Student: The target is a RidA family protein from Kribbella: MTISRTNPDGLHSTPGYHHVTKVQADTLIYLAGQCPLAPSGDLAEGGLNGQTAQVIDNILTALAAAGAGPDDVVRTVIYVNSSDRDELGAVWTQLNESPLAPAFASASTLLGVAQLGFTGQLVEIDVTAAL

The starting minibinder is: MKSKNYTYTLTPKVVESRKKGKMYWLIMDIKDENGKIYASGRVYITPEKDIFYWLASDDKPISDEAKKIFNDASDKFIEEVKKQ

Predicted complex (target, then binder):
């Protein structure tokens, strides 16, 4: 299994992710979009910061169950229910200051969205990994 | 658990992968006098023994009392994991 992460000449500088993640692997692992629900099913308290913390926990748990870790992640999409770019930046910072940080070195997308699926939900993250 | 202005909970856990080893977590919730979450904290110790921690709140700046609660709990947790 090989994963290469590159920023080719001719593309803009990035704040931690790489433009191209190239993968040769035996197994693709798709996580469902990870939501800020605790194992009880309750929405995590503490606003955007608390919900992002719960999503980090949920991704780490799901990756471990699949036999993977953050450095096996090859693609992320980060959805934030916000029209405020500072809140998007805060989520990016929180993710990159967590043990999930290696995941966001791969090809990543960060979006503000008008709504997410659960009542009160402020963040959701899609993760693809490869072994 | 209580301090002067807060109650808080500490939930230690282990997340294990056969291929990656054990990650040790400490989950902390700090509530104000009204029972509302004031701050959320995490300490993670990876299989490689790297330590990540953060304390976050929608209210900034975070109070010195809450920071001390988190720092003291973090130091104790890290020491306990090192004994394993």

Tutor: All structures and outcomes here come from comparing computed predictions, not from measurements.

Student: In the binder, V15 grazes target L60, T61 and A64, K20 forms salt bridges with target D71 and D72, and R42 with target D57. Would the V15L+K20R+R42E variant be a stronger or a weaker candidate for binding?

Tutor: Far weaker, by prediction. The binder cannot be placed reliably, so its new contacts are unknown. Glutamate facing target D57 would turn attraction into repulsion, which makes R42E a plausible culprit.

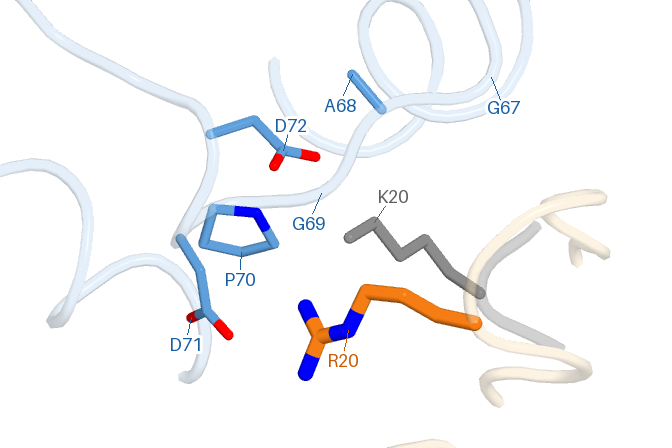
K20R near target G67 to D72, with the old side chain gray, the new one orange and target residues blue. Only one of the repeated predictions is pictured each time, with dashes for its possible hydrogen bonds; the text follows the consensus of the predictions, so the two can differ.

Student: Binder W25 lies against target D57 and L60, and F52 against target S98 and P99. Would K20N+W25K+F52H, which also replaces that salt-bridging lysine, strengthen the grip?

Tutor: No, it weakens the predicted grip, and the pose is again uncertain. Losing the lysine's charge pairing and making aromatic positions more polar could both contribute. The starting design remains the parent.

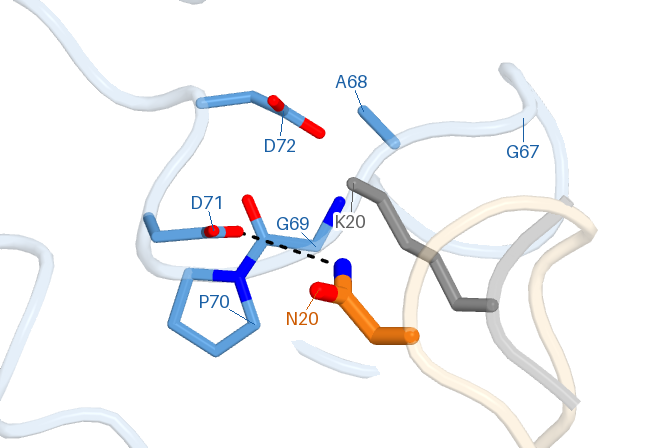
K20N beside target G67 to D72.

Student: Binder S17 touches only target A64, while F52 meets target S98 and P99. Does the S17F+F52Y variant hold on more tightly?

Tutor: Seemingly yes, with a large predicted gain, and it becomes the parent. From the first strand, F17 reaches target L60, A64, G69 and P70, while Y52 on the fourth adds target E97. Binder D58 gains a hydrogen bond to the target G47 backbone, though K20 keeps only its bridge to target D71. The phenyl ring probably buries nonpolar surface that serine leaves exposed, but the substitutions share the credit.

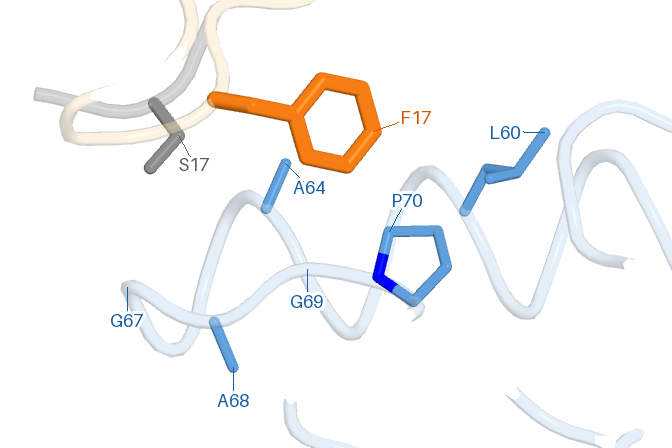
S17F with target L60, A64, G69 and P70.

Student: How does Y52E+D58E alter the interaction, given that tyrosine's contact with target E97 to P99 and that aspartate's bond to target G47?

Tutor: The predicted interaction is diminished. Binder E52 only skims that stretch, and E58 finds no lasting partner. Glutamate lacks a flat face to lay against proline, and its charge may be unwelcome beside target E97.

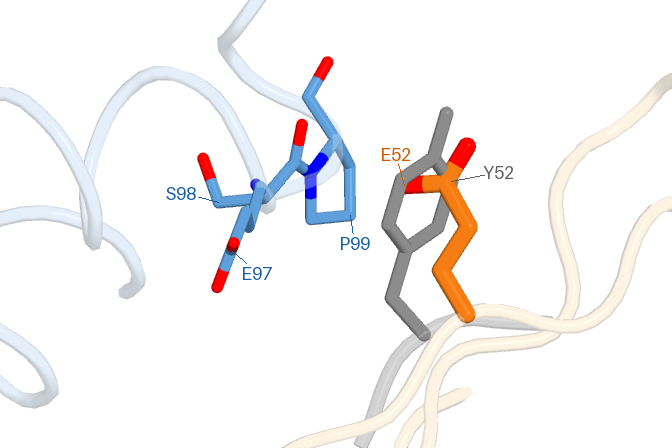
Y52E with target E97, S98 and P99.

Student: Binder F17 covers the target patch between L60 and P70, M23 touches target L60 and P99, and I37 meets target E45. Would F17L+M23E+I37Y be a stronger or a weaker candidate?

Tutor: Much weaker, the prediction suggests, with no dependable pose to inspect. Burying a charge between leucine and proline is likely costly, and losing the ring at binder position 17 may add to that.

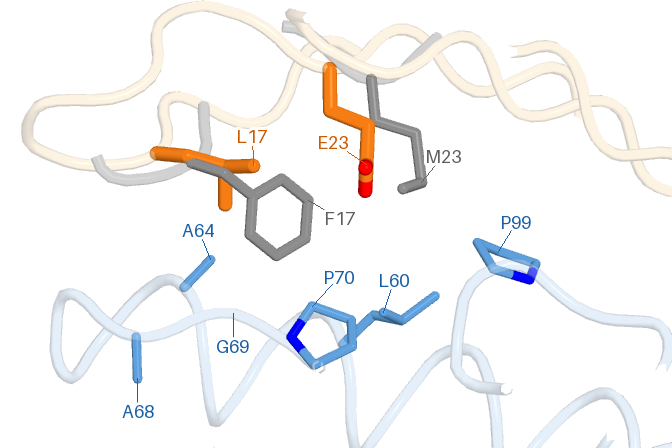
F17L and M23E with target L60, A64, P70 and P99.

Student: In the parent, W54 on the fourth strand only brushes target Q94. Would W54Q strengthen the grip?

Tutor: Yes, it strengthens predicted binding and is carried forward. Binder Q54 rests against target Q94 and hydrogen-bonds to it and to the target E97 backbone. This lone substitution earns the credit, probably because a flexible amide satisfies polar groups that the bulky indole does not.

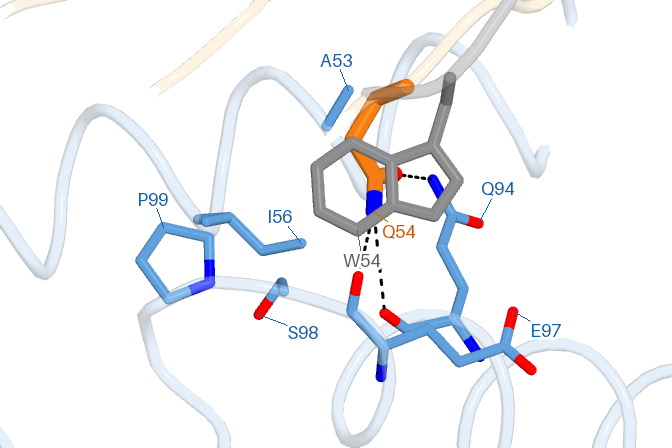
W54Q with target A53, I56, Q94 and E97.

Student: Binder Y52 lies along target E97 to P99. Binder D58 touches target G46 and bonds to G47, but sits near the like charge of target E45. Does Y52W+D58Y hold on more tightly?

Tutor: Seemingly not; its modelled grip loosens. W52 keeps the same partners, and Y58 hydrogen-bonds to the backbone of target E45 and G46. Binder R42 loses a hydrogen bond to the target's Q54, which may matter, but the local contacts do not explain the decline.

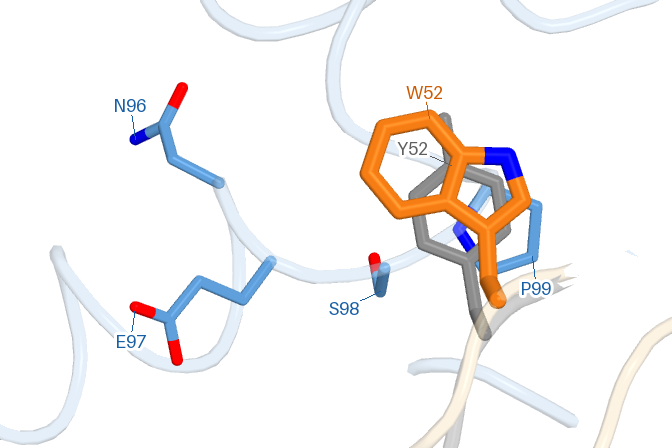
Y52W with target N96 to P99.

Student: What does F17R+Y52M+D58N do to the interaction? It replaces the rings lying on target L60 and P99, and the aspartate by target G47.

Tutor: The computed interaction is greatly diminished. Binder R17 gains a salt bridge to target D71 but leaves L60, A64 and G69. M52 loses target E97, and N58 loses the backbone bond. A new charge pair apparently cannot repay all that lost contact.

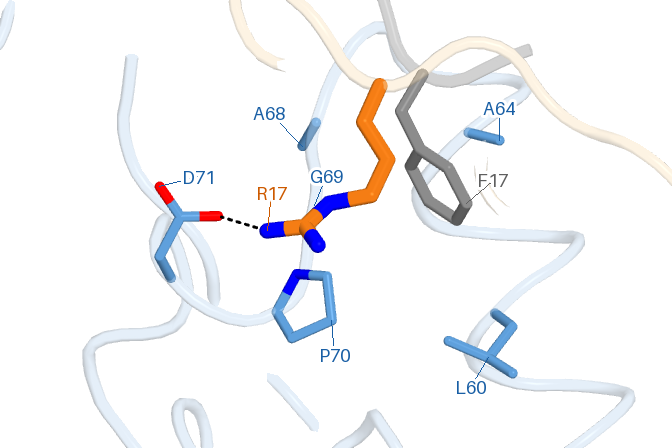
F17R with target L60, A64, P70 and D71.

Student: Binder Y24 has no steady contact with the target, and I37, in a loop, touches target E45. Would Y24H+I37F be a stronger or a weaker candidate?

Tutor: Stronger, it seems from the prediction, and both substitutions join the parent. F37 covers target E45 and G46, and binder D58 adds a hydrogen bond to the G46 backbone. A flat ring may suit the exposed backbone around glycine. H24 stays off the target, although an indirect contribution is possible.

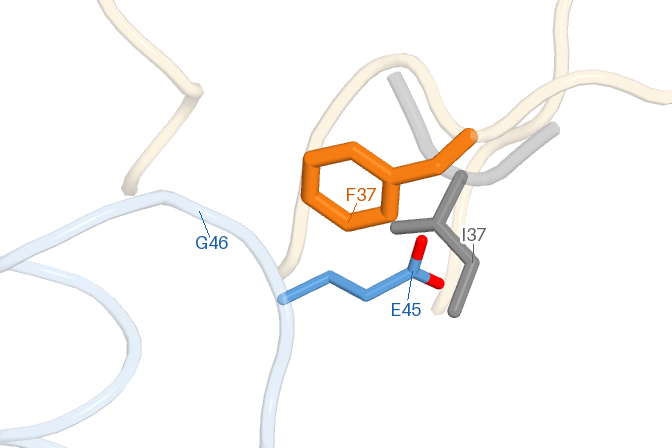
I37F with target E45 and G46.

Student: Binder R42, on the third strand, touches target A53, hydrogen-bonds to target Q54 and pairs with target D57. Binder D58 bonds to target G46 and G47. Would R42A+D58T strengthen the grip?

Tutor: No, it is predicted to weaken it. A42 has no stable contact, and T58 only grazes target G46. Alanine has neither arginine's reach nor its charge, a likely cause, though the lost loop bonds may count too.

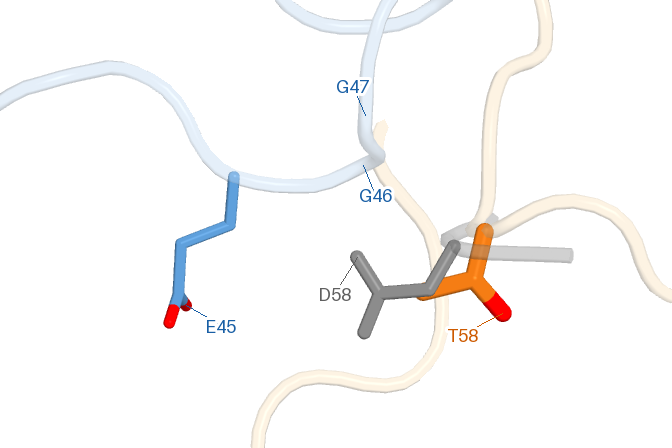
D58T with target E45, G46 and G47.

Student: Binder Y44 hydrogen-bonds to target D57 and touches L60 and P99, A56 meets target N49, and F17 still covers its patch. Does F17M+Y44L+A56D hold on more tightly?

Tutor: Seemingly not; its predicted grip loosens sharply and the pose shifts. M17 now meets target P70 and D71, L44 gives up target D57 and L60, and D56 stays by target N49. Binder K20 also loses its salt bridge. The rings may help hold the binder's sheet in position.

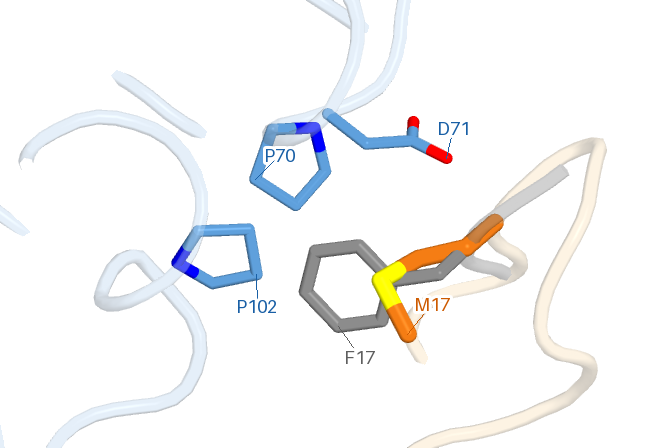
F17M with target P70, D71 and P102, the old binder laid onto the new pose.

Student: Binder E16 just reaches target A64, next to F17 on the L60 to P70 patch. How does E16M+F17Y alter the interaction?

Tutor: It leaves the predicted interaction about the same, so the parent stays. M16 remains marginal. Y17 keeps target A64, G69 and P70, adds A68 and hydrogen-bonds to the L60 backbone, while binder M23 loses target L60. The patch seems to accept either ring, with gains and losses perhaps cancelling.

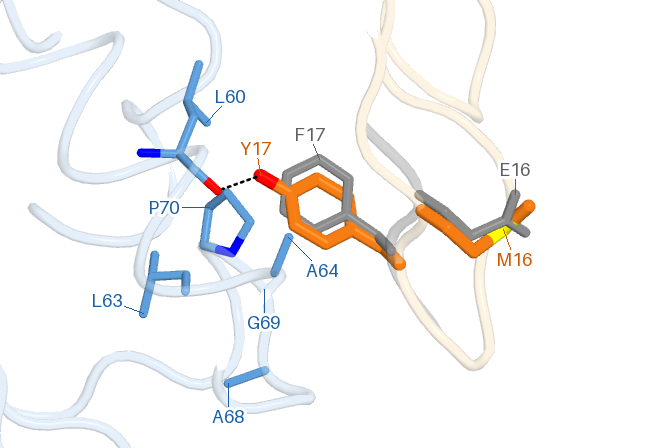
F17Y and E16M with target L60, A64, A68 and P70.

Student: With binder E16 near target A64, F37 on target E45 and G46, and R42 paired with target D57, would E16K+F37Y+R42M be a stronger or a weaker candidate?

Tutor: Far weaker, as modelled, even though Y37 adds a hydrogen bond to the target G46 backbone. M42 still touches target A53 and D57, but lacks the salt bridge and the bond to target Q54. That suggests arginine's charged tip matters beyond its bulk, though this variant does not isolate it.

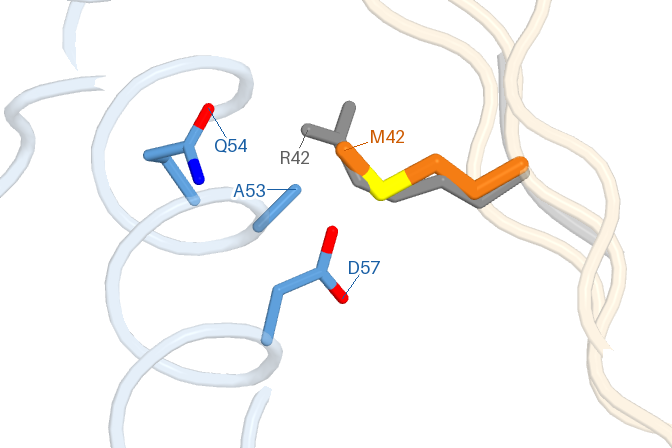
R42M with target A53, Q54 and D57.

Student: Binder F17 and M23 share target L60, M23 also reaches target P99, and binder Q54 bonds to target Q94. Would F17S+M23L+Q54L strengthen the grip?

Tutor: No, the expected grip is weaker. S17 only skims target G67 and A68, L23 loses target P99, and L54 touches target Q94 without a hydrogen bond. Each substitution removes a contact, so all may share the cost.

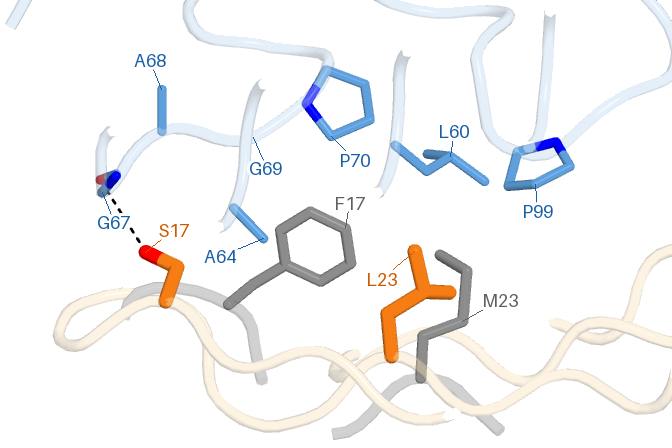
F17S and M23L with target L60, G67, A68 and P99.

Student: Binder K13 grazes target P39, W25 lies against target D57 and L60, and I62 has no lasting contact. Does K13R+W25I+I62L hold on more tightly?

Tutor: Seemingly yes, in the prediction, and it becomes the parent. Yet none of the new side chains touches the target steadily. Binder Q54 gains a hydrogen bond to the target Q94 backbone, while binder D58 loses its bonds to target G46 and G47. These contacts do not readily explain the gain.

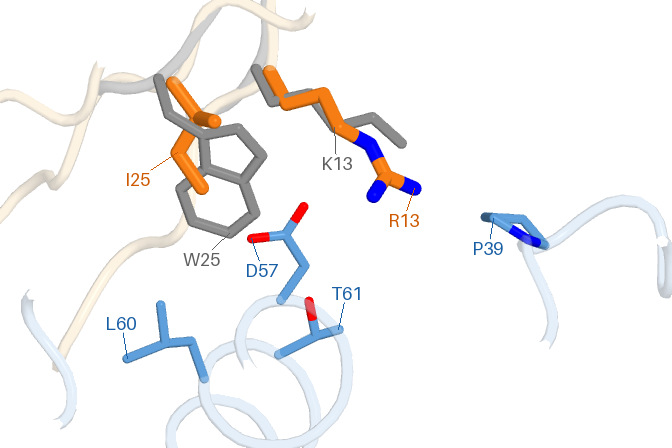
W25I and K13R with target P39, D57, L60 and T61.

Student: Binder F17 spans target L60, A64, G69 and P70, and F37 covers target E45 and G46. How does F17L+F37Y alter the interaction?

Tutor: The modelled interaction is diminished. Y37 keeps the same partners, but L17 retains only target P70. Being hydrophobic is probably not enough here, since leucine lacks the ring's breadth.

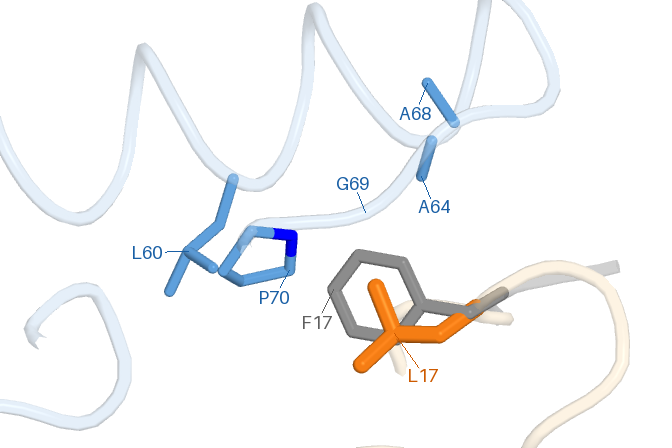
F17L with target L60, A64, G69 and P70.

Student: Binder M23 bridges target L60 and P99, and A56 sits against target N49. Would M23I+A56L be a stronger or a weaker candidate?

Tutor: Much weaker, by prediction. I23 loses target L60, while L56 adds target G50 and A53, and binder R42 loses its bond to target Q54. Leucine may crowd the target helix despite its added contacts, and branched isoleucine may lack methionine's reach.

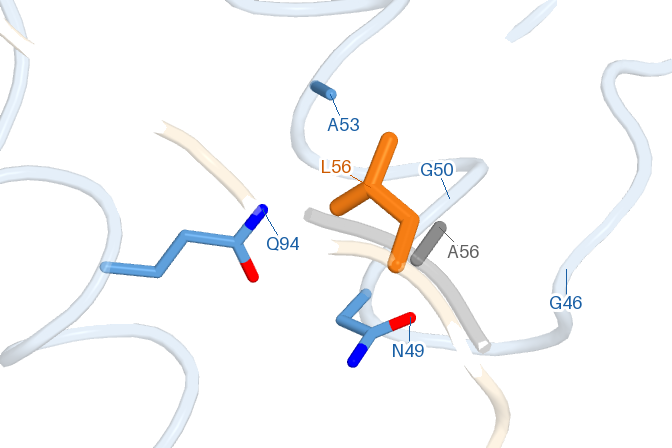
A56L with target N49, G50 and A53.

Student: Binder K20 pairs with target D71, R42 with target D57, and F37 covers target E45 and G46. Would K20M+F37H+R42E strengthen the grip?

Tutor: No, it weakens the computed grip. Those salt bridges vanish, H37 keeps only target E45, and binder Y44 lets go of target D57. Binder R13 pairs with that aspartate instead, apparently without making up the loss.

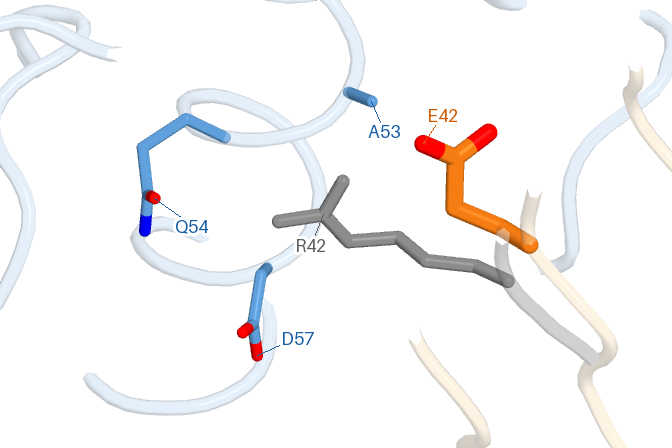
R42E with target A53, Q54 and D57.

Student: Which design comes out best overall?

Tutor: The parent carrying K13R+S17F+Y24H+W25I+I37F+F52Y+W54Q+I62L. It is predicted to bind far better than the start, with a confidently modelled interface: MKSKNYTYTLTPRVVEFRKKGKMHILIMDIKDENGKFYASGRVYITPEKDIYYQLASDDKPLSDEAKKIFNDASDKFIEEVKKQ

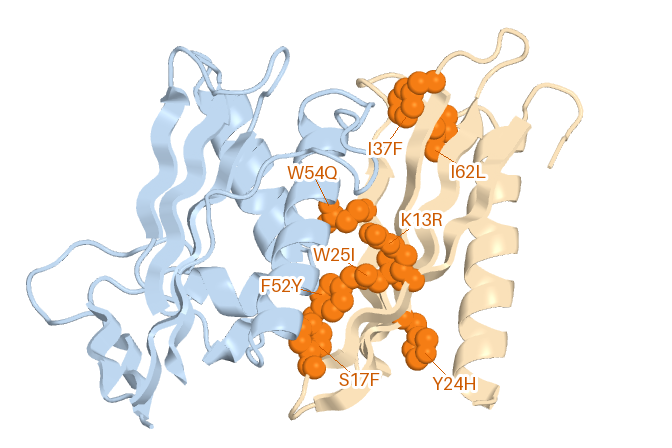
The final complex, with the target pale blue, the binder pale orange and side chains that differ from the start as orange spheres.

Student: What does this target want from a binder?

Tutor: The predictions favor aromatic rings on its exposed patches: phenylalanine or tyrosine at binder position 17 over target A64, G69 and P70, tyrosine at 52 along target E97 to P99, and phenylalanine at 37 against target E45 and G46. A flexible methionine at 23 links target L60 and P99.

They also favor matched polar partners: binder R42 and Y44 on target D57, binder K20 by target D71, and glutamine at binder position 54 for target Q94, the only gain traced to a single substitution. Binder position 56 seems best kept small.

Most variants mix substitutions, so the cautions are inferences. The predictions argue against removing the positive charge at binder position 42, placing acids at 23 or 52, and trading the rings at 17, 44 or 52 for nonaromatic side chains.